# Mutating a nanobody against a Fretibacterium toxin

A protein surface built from helices and a strand poses a mixed chemical problem. Hydrophobic side chains favor burial, while charged groups and exposed backbone need polar partners to replace the water that a binder displaces. The target here was the cytotoxic translational repressor of a toxin-antitoxin stability system from Fretibacterium, and the binder was a 125-residue nanobody (VHH).

Target sequence: MMWTVTVMPTAEKQLARIPNPDKGRILAAIVALEDGIEGRDVRPLAGGRDYRLRVGKWRVLMDVDDENLAIYINRVGPRGDVYK

Starting nanobody: EVQLQASGGGFVQPGGSLRLSCAASGYNLAIYTMGWFRQAPGKEREFVSAIGAFSGGRTYYADSVKGRFTISRDNSKNTVYLQMNSLRAEDTATYYCAPAEFSEGLRDESGYDYWGQGTQVTVSS

In silico complex, binder last:
């Protein structure tokens, strides 16, 4: 089952500032979400349908819409900063 | 370094249709914004259309082609398409595809990393 994955403008700008090889690892992990979140290093955030994907020291905040099979990548950053 | 191949051009009468393809070797197009630009003789290369990365990539069009052209991607074939309908003489140009890491400035050719050879589209009666 294929999910529609969209990287939102804020996350795109944040990704642009991340150097390789970390950028490549994060991008590959985002591509993998097209197959869904099952079996991935993803945890729900309190109080909603917001989730975070862990890629090494980086965190990817995302909105998971099960009804429409859509994932929106909202923010990318180091674990200490991404929630701000 | 990357091999990009635009294809599908040709001669067509006004009102006709063509579908252009952009394929790559050594490059996974799924993670890039892909843009189509065109250049008529004696003119500067101009933006035509772009599609954002991943399966949810947003589509963008120059005003002159909105409603007539449709950009799409098939990541299983590592290919981006430009469906061109209702073609006009003013659409005559060499069409180029190129990747960009992100969609910021996607209408500006300077945001794109590599350019392959183009494909010629000629619209004439």
């Amino acid at each position: 089952m294929m999910w529609t994955v969209t990287v939102m403008p804020t996350a795109e700008k944040q990704l642009a500032r991340i150097p390789n090889p970390d950028k490549g690892r994060i991008l590959a992990a985002i591509v993998a979400l097209e197959d869904g979140i099952e079996g991935r290093d993803v945890r729900p955030l309190a109080g909603g349908r917001d989730y975070r994907l862990r890629v090494g020291k980086w965190r990817v905040l995302m909105d998971v819409d099960d009804e429409n099979l859509a994932i929106y990548i909202n923010r990318v950053g180091p674990r200490g900063d991404v929630y701000k | 370094e990357v091999q990009l191949q635009a294809s599908g051009g040709g001669f067509v009468q006004p009102g006709g249709s063509l579908r252009l393809s952009c394929a790559a070797s050594g490059y996974n197009l799924a993670i890039y914004t892909m843009g189509w630009f065109r250049q008529a003789p004696g003119k500067e290369r101009e933006f035509v259309s772009a599609i954002g990365a991943f399966s949810g990539g947003r589509t963008y069009y120059a005003d002159s082609v909105k409603g007539r052209f449709t950009i799409s991607r098939d990541n299983s074939k590592n290919t981006v398409y430009l469906q061109m309908n209702s073609l006009r003489a003013e659409d005559t140009a060499t069409y180029y595809c190129a990747p960009a890491e992100f969609s910021e400035g996607l209408r500006d050719e300077s945001g794109y990393d590599y350019w392959g050879q183009g494909t010629q589209v000629t619209v004439s009666s």

All structures and outcomes below were computational predictions, untested by experiment. Residues were numbered sequentially along each chain, not by an antibody convention. A script chose the mutations and applied them to the parent sequence, meaning the best design up to that point.

## 1. F to N at position 54

The first design changed F to N at position 54 in the binder's CDR2. The starting nanobody had no reliable placement on the target, so the phenylalanine had no known contacts. Predicted binding deteriorated after the mutation. The variant could not be placed either, leaving no contacts to explain the loss of an aromatic ring's apparent benefit.

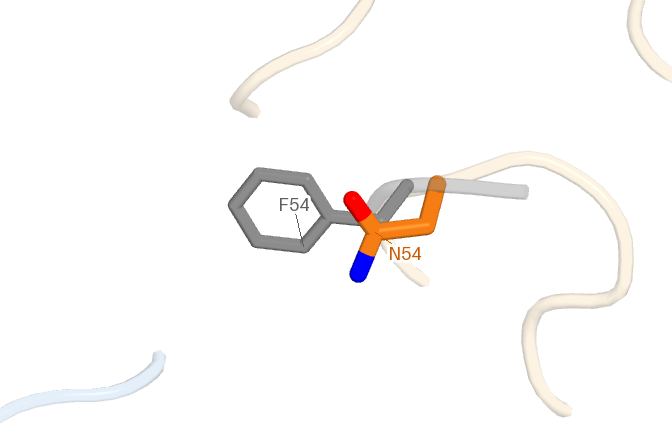
F to N at position 54 in an overlay of the two designs, with the old side chain gray and the new one orange; target residues, blue in these close-ups, are too distant to appear. The close-ups each come from a single predicted structure, whose polar contacts are dashed; the description keeps to bonds found in a majority of the models.

## 2. S to H at position 55, G to V at position 57

Two small CDR2 residues, neither with established contacts, were enlarged together. With these mutations, modelled binding came out weaker than for the parent sequence. The binding mode remained uncertain, and the two effects could not be separated.

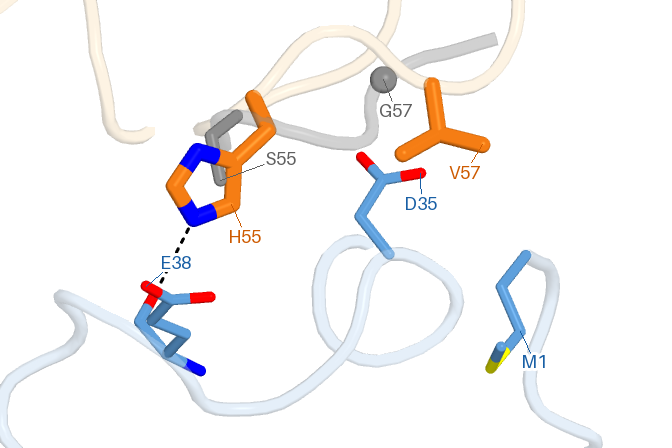
S to H at position 55 and G to V at position 57, overlaid near target M1, D35 and E38.

## 3. I to L at position 31, E to I at position 101

This design swapped an isoleucine in CDR1 for its isomer and removed a negative charge from CDR3. Neither original residue had an assignable partner. Introduced together, the mutations were a setback for predicted binding. No dependable pose emerged to show why, and the starting nanobody remained the parent.

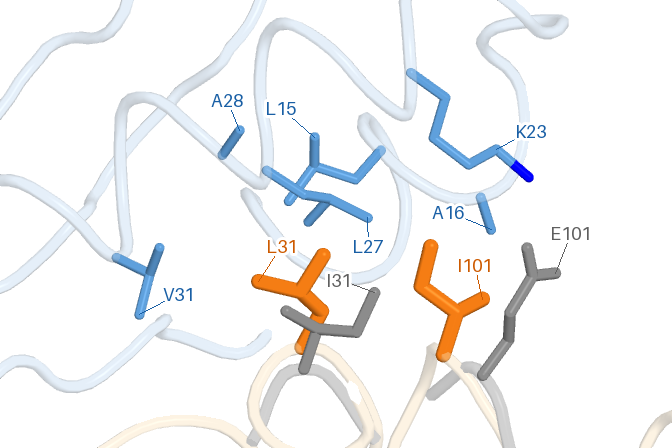
I to L at position 31 and E to I at position 101, with target L15, A16, K23 and L27.

## 4. I to T at position 31, S to T at position 55

Threonine replaced one residue in CDR1 and one in CDR2, both still without defined contacts. Given this pair, the model expected improved binding, and the design became the parent sequence.

The nanobody now had a credible pose. Its T31 packed against target L27. Its T55 hydrogen-bonded to the backbone of target W3 and V5, lay against target E34, and reached E34 with a backbone hydrogen bond as well. Threonine combines a hydroxyl with a branched shape that favors extended backbone, which may have suited the target's strand. Neither mutation could be credited alone.

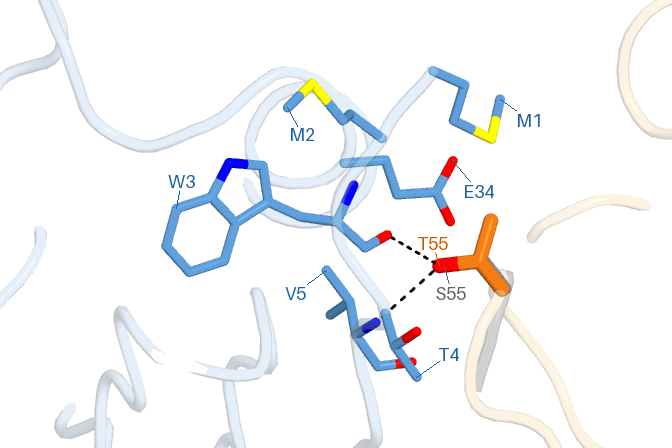
S to T at position 55, with target W3, V5 and E34.

## 5. T to Y at position 31, G to L at position 56

In the parent, binder T31 rested on target L27, while binder G56 made a backbone-to-backbone hydrogen bond with target V5 and another bond from its backbone to target T6. Computed binding deteriorated sharply after both were enlarged. The pose was lost, perhaps because these close approaches accommodated bulk poorly, though either mutation could have been responsible.

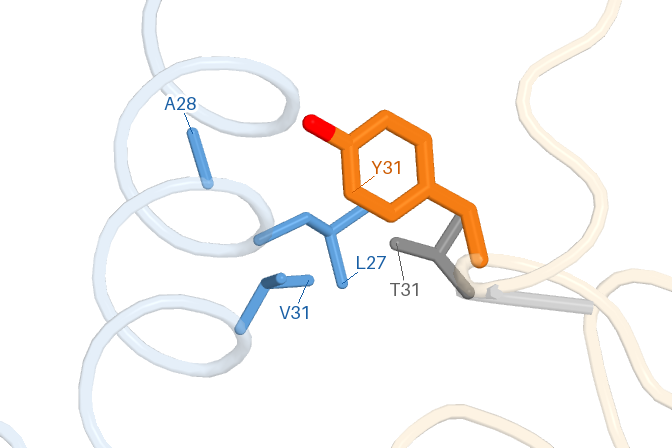
T to Y at position 31, overlaid near target L27, A28 and V31.

## 6. S to K at position 103

Binder S103 in CDR3 hydrogen-bonded to target E12 through both its side chain and its backbone. With lysine there, predicted binding came out far weaker than for the parent sequence. No reliable pose remained. A positive charge near glutamate looks attractive, but the long lysine probably could not reproduce serine's short-range geometry.

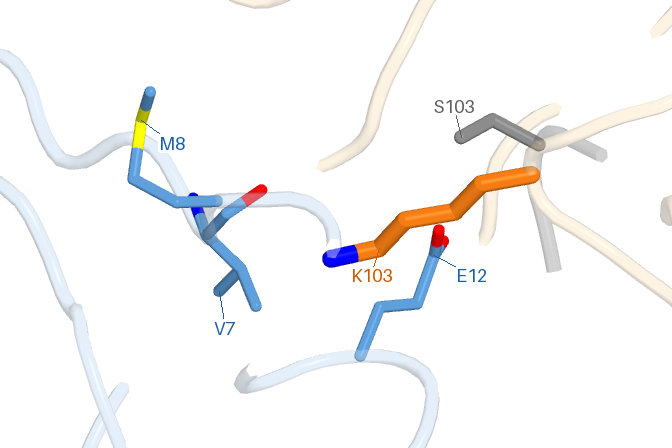
S to K at position 103, overlaid near target V7, M8 and E12.

## 7. A to N at position 53, T to V at position 55

Binder A53 only grazed target V5, whereas binder T55 bonded to the backbone of target W3 and V5 and contacted E34. Introduced together, these CDR2 mutations were a major setback for modelled binding. The variant could not be placed with confidence. Valine has threonine's shape but no hydroxyl, so lost hydrogen bonds were a plausible cause, although the larger residue at position 53 may also have interfered.

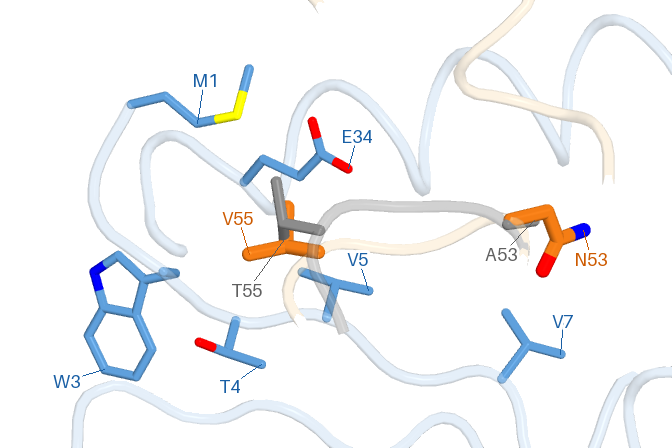
A to N at position 53 and T to V at position 55, overlaid near target W3, V5, V7 and E34.

## 8. G to A at position 56

This mutation added a single methyl group to binder G56, whose backbone bonded to target V5 and T6. Given alanine, the model expected greatly diminished binding. The complex lost its defined pose. Glycine can adopt backbone angles that strain other residues, and CDR2 may have needed that freedom to pair with the target's strand.

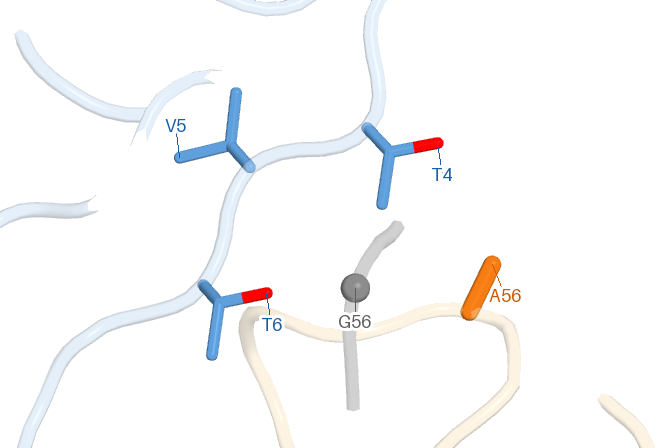
G to A at position 56, overlaid near target T4, V5 and T6.

## 9. G to F at position 56, F to H at position 102

Binder G56 lay along the target's strand at V5 and T6, and binder F102 in CDR3 packed against helical target residues E12 and A16. Predicted binding deteriorated severely after the two mutations. No trustworthy pose survived. Since alanine at position 56 had already been costly, replacing the glycine may have been sufficient, leaving the histidine's effect unknown.

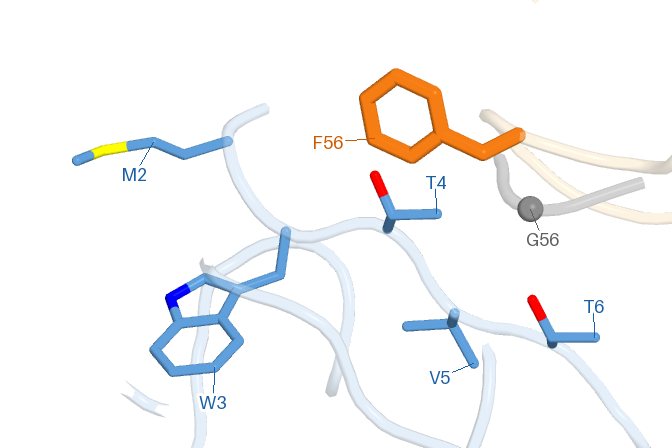
G to F at position 56, overlaid near target residues M2 through T6.

## 10. T to H at position 33

Binder T33 in CDR1 made only marginal contact with target E12. With histidine there, computed binding came out much stronger than for the parent sequence, and this design took over as parent.

Binder H33 hydrogen-bonded to E12, probably because the imidazole reached a carboxylate that the shorter threonine could not engage. Elsewhere, binder F102 gained packing against target K13, and binder G56 lost its bond to target T6. The benefit may therefore have included a small adjustment of the whole interface.

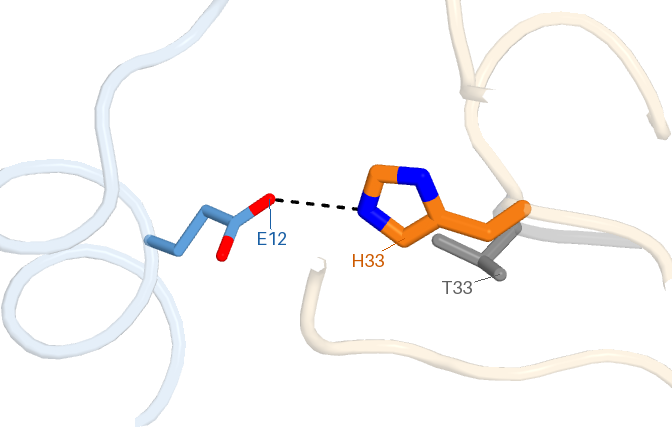
T to H at position 33, with target E12.

## 11. F to Y at position 54, F to Y at position 102

Binder F54 packed against target V5, V7, I30 and V31, a hydrophobic patch spanning strand and helix. Binder F102 lay against target E12, K13 and A16. Introduced at both positions, tyrosine was a large setback for predicted binding. The pose became uncertain. Burying a hydroxyl in the hydrophobic patch could have been costly, but the design did not isolate that effect.

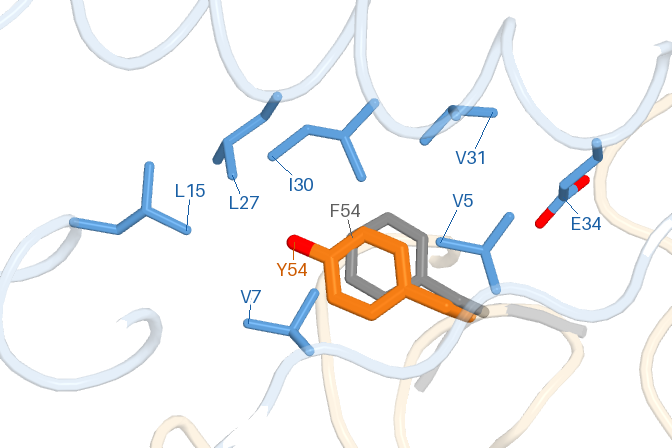
F to Y at position 54, with target V5, V7, I30 and V31.

## 12. F to M at position 54, F to M at position 102

The same two binder rings, one on the hydrophobic patch and one on the helix bearing target A16, were changed to methionine. Given these mutations, the model expected much poorer binding. No convincing pose was found. Methionine is nonpolar but flexible, which suggested that at least one position needed the flat, rigid shape of a ring.

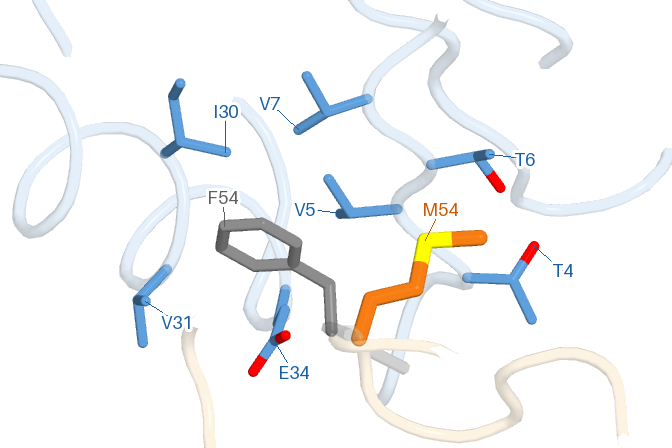
F to M at position 54, overlaid near target V5, V7, I30 and V31.

## 13. G to N at position 56

In the current parent, binder G56 retained its backbone bond to target V5. Modelled binding deteriorated after the mutation to asparagine, though less than with the earlier replacements here.

A pose persisted, with binder N56 hydrogen-bonding to and packing against target T4. Binder T55 gained a bond to target E34 but lost those to the backbone of W3 and V5, and binder F54 lost contact with V5. Asparagine tolerates some glycine-like backbone angles, which may have softened the loss, but its new contacts apparently did not repay the disrupted strand pairing.

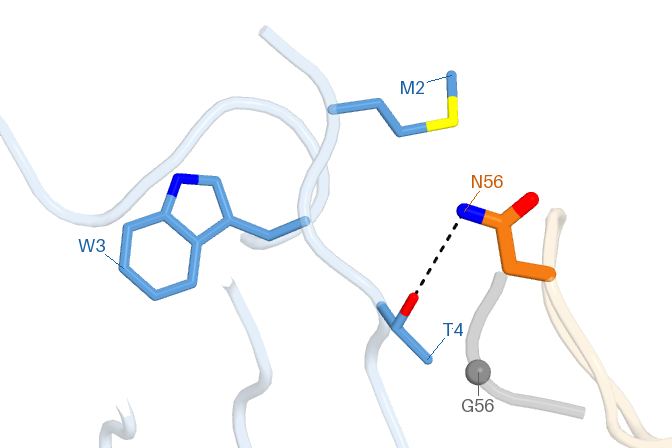
G to N at position 56, overlaid near target M2, W3 and T4.

## 14. F to R at position 54

Arginine replaced the binder ring that covered target V5, V7, I30 and V31. With this mutation, predicted binding came out far below that of the parent sequence. The nanobody no longer had a dependable placement, probably because those nonpolar side chains offered nothing to compensate a buried charge.

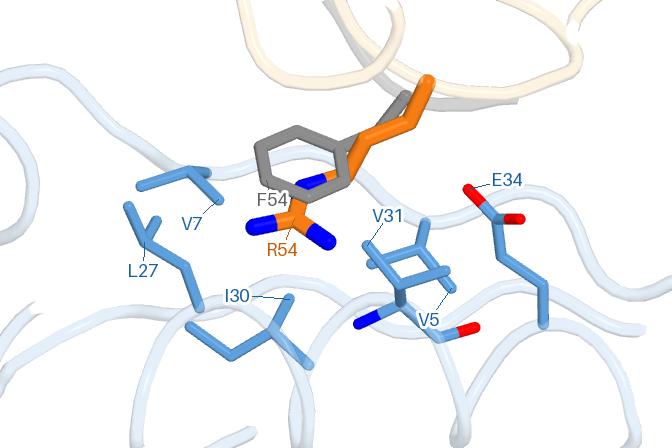
F to R at position 54, overlaid near target V5, V7, I30, V31 and E34.

## 15. F to V at position 54

This design put a smaller nonpolar residue in place of binder F54, which contacted the same hydrophobic patch. Introduced alone, valine was a severe setback for computed binding. The pose again dissolved. Hydrophobicity was apparently not enough, and valine was probably too short to bridge the target's strand and helix.

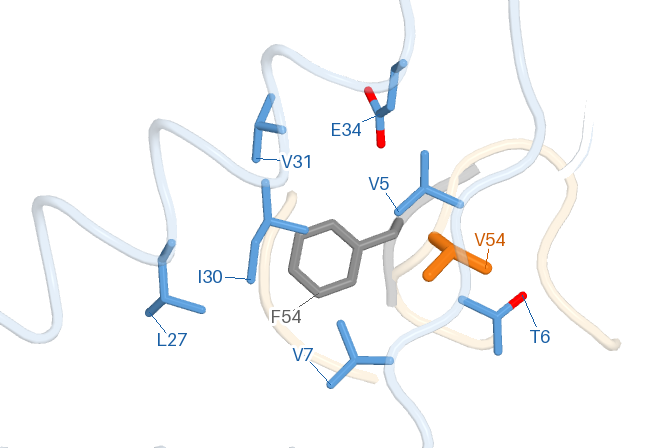
F to V at position 54, overlaid near target V5, V7, I30 and V31.

## 16. L to I at position 29, R to K at position 58

Two conservative mutations changed binder L29 in CDR1 and R58 in CDR2, neither of which touched the target consistently. Given this pair, the model expected improved binding, and the design became the parent sequence. Binder I29 and K58 made no lasting target contacts either, so contacts did not explain the gain. An indirect effect on loop shape was possible.

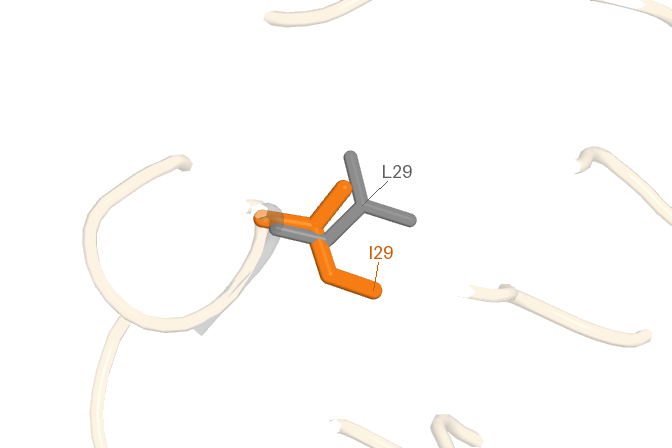
L to I at position 29, with no target residue near enough to draw.

## 17. F to W at position 102, E to T at position 104

In CDR3, binder F102 packed against target E12, K13 and A16, while binder E104 just brushed target P9. Predicted binding deteriorated markedly after these mutations. No secure pose remained. The larger indole may have fitted the helix poorly, but the loss of the glutamate could also have mattered.

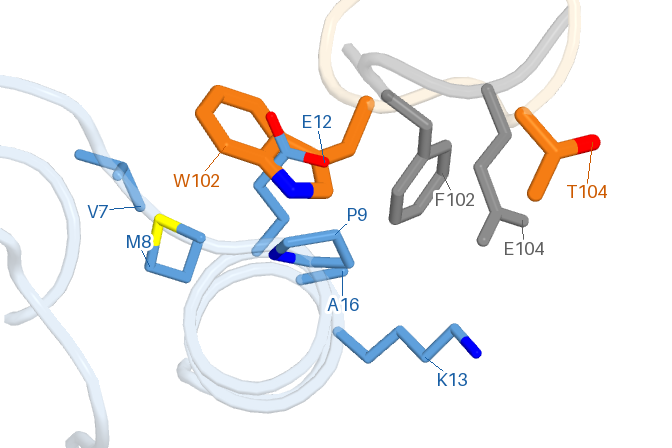
F to W at position 102 and E to T at position 104, overlaid near target P9, E12, K13 and A16.

## 18. F to K at position 54, G to L at position 56

Binder F54 covered the hydrophobic patch, and binder G56 paired with the backbone of target V5. With lysine and leucine in their places, modelled binding came out much weaker than for the parent sequence. The variant lacked a reliable pose. Either a charge on the patch or the loss of glycine could have accounted for this, judging from the earlier single mutations.

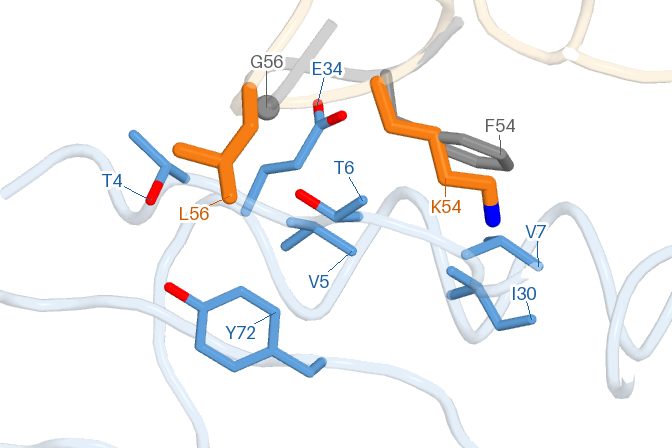
F to K at position 54 and G to L at position 56, overlaid near target T4, V5, V7 and I30.

## What the predictions favored

Design 16 was the best overall, with far better predicted binding than the start and an interface modelled with moderate confidence. It carried L to I at position 29, I to T at position 31, T to H at position 33, S to T at position 55 and R to K at position 58.

Final nanobody: EVQLQASGGGFVQPGGSLRLSCAASGYNIATYHMGWFRQAPGKEREFVSAIGAFTGGKTYYADSVKGRFTISRDNSKNTVYLQMNSLRAEDTATYYCAPAEFSEGLRDESGYDYWGQGTQVTVSS

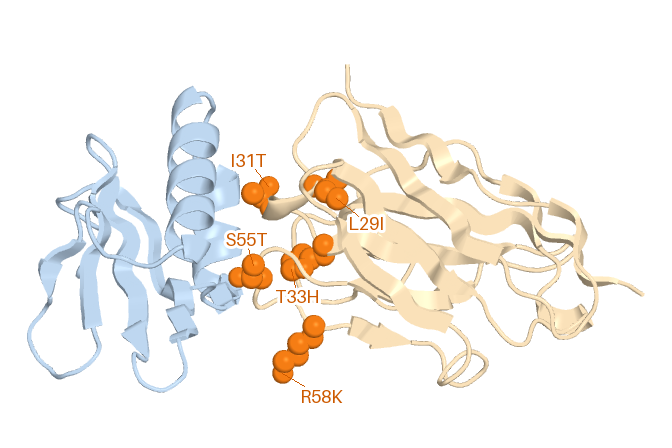
The final complex, with the target pale blue, the binder pale orange and side chains that differ from the start as orange spheres.

In CDR2, the predictions favored phenylalanine at position 54 on target V5, V7, I30 and V31. Next to it, they favored threonine at 55, bonding to the backbone of target W3 and V5 and packing against M2 and E34, and glycine at 56 for backbone pairing with V5.

Along the helices, they favored hydrogen-bond donors for target E12, supplied by binder H33 and S103. Binder F102 covered target E12, K13 and A16, although it was never mutated alone. The compact binder T31 rested on target L27, and binder E101 packed against target A16 and formed a salt bridge with K23.

The clearest changes to avoid were a charged or small side chain at binder position 54, any tested replacement of the glycine at 56, and lysine in place of the short hydroxyl side chain at 103.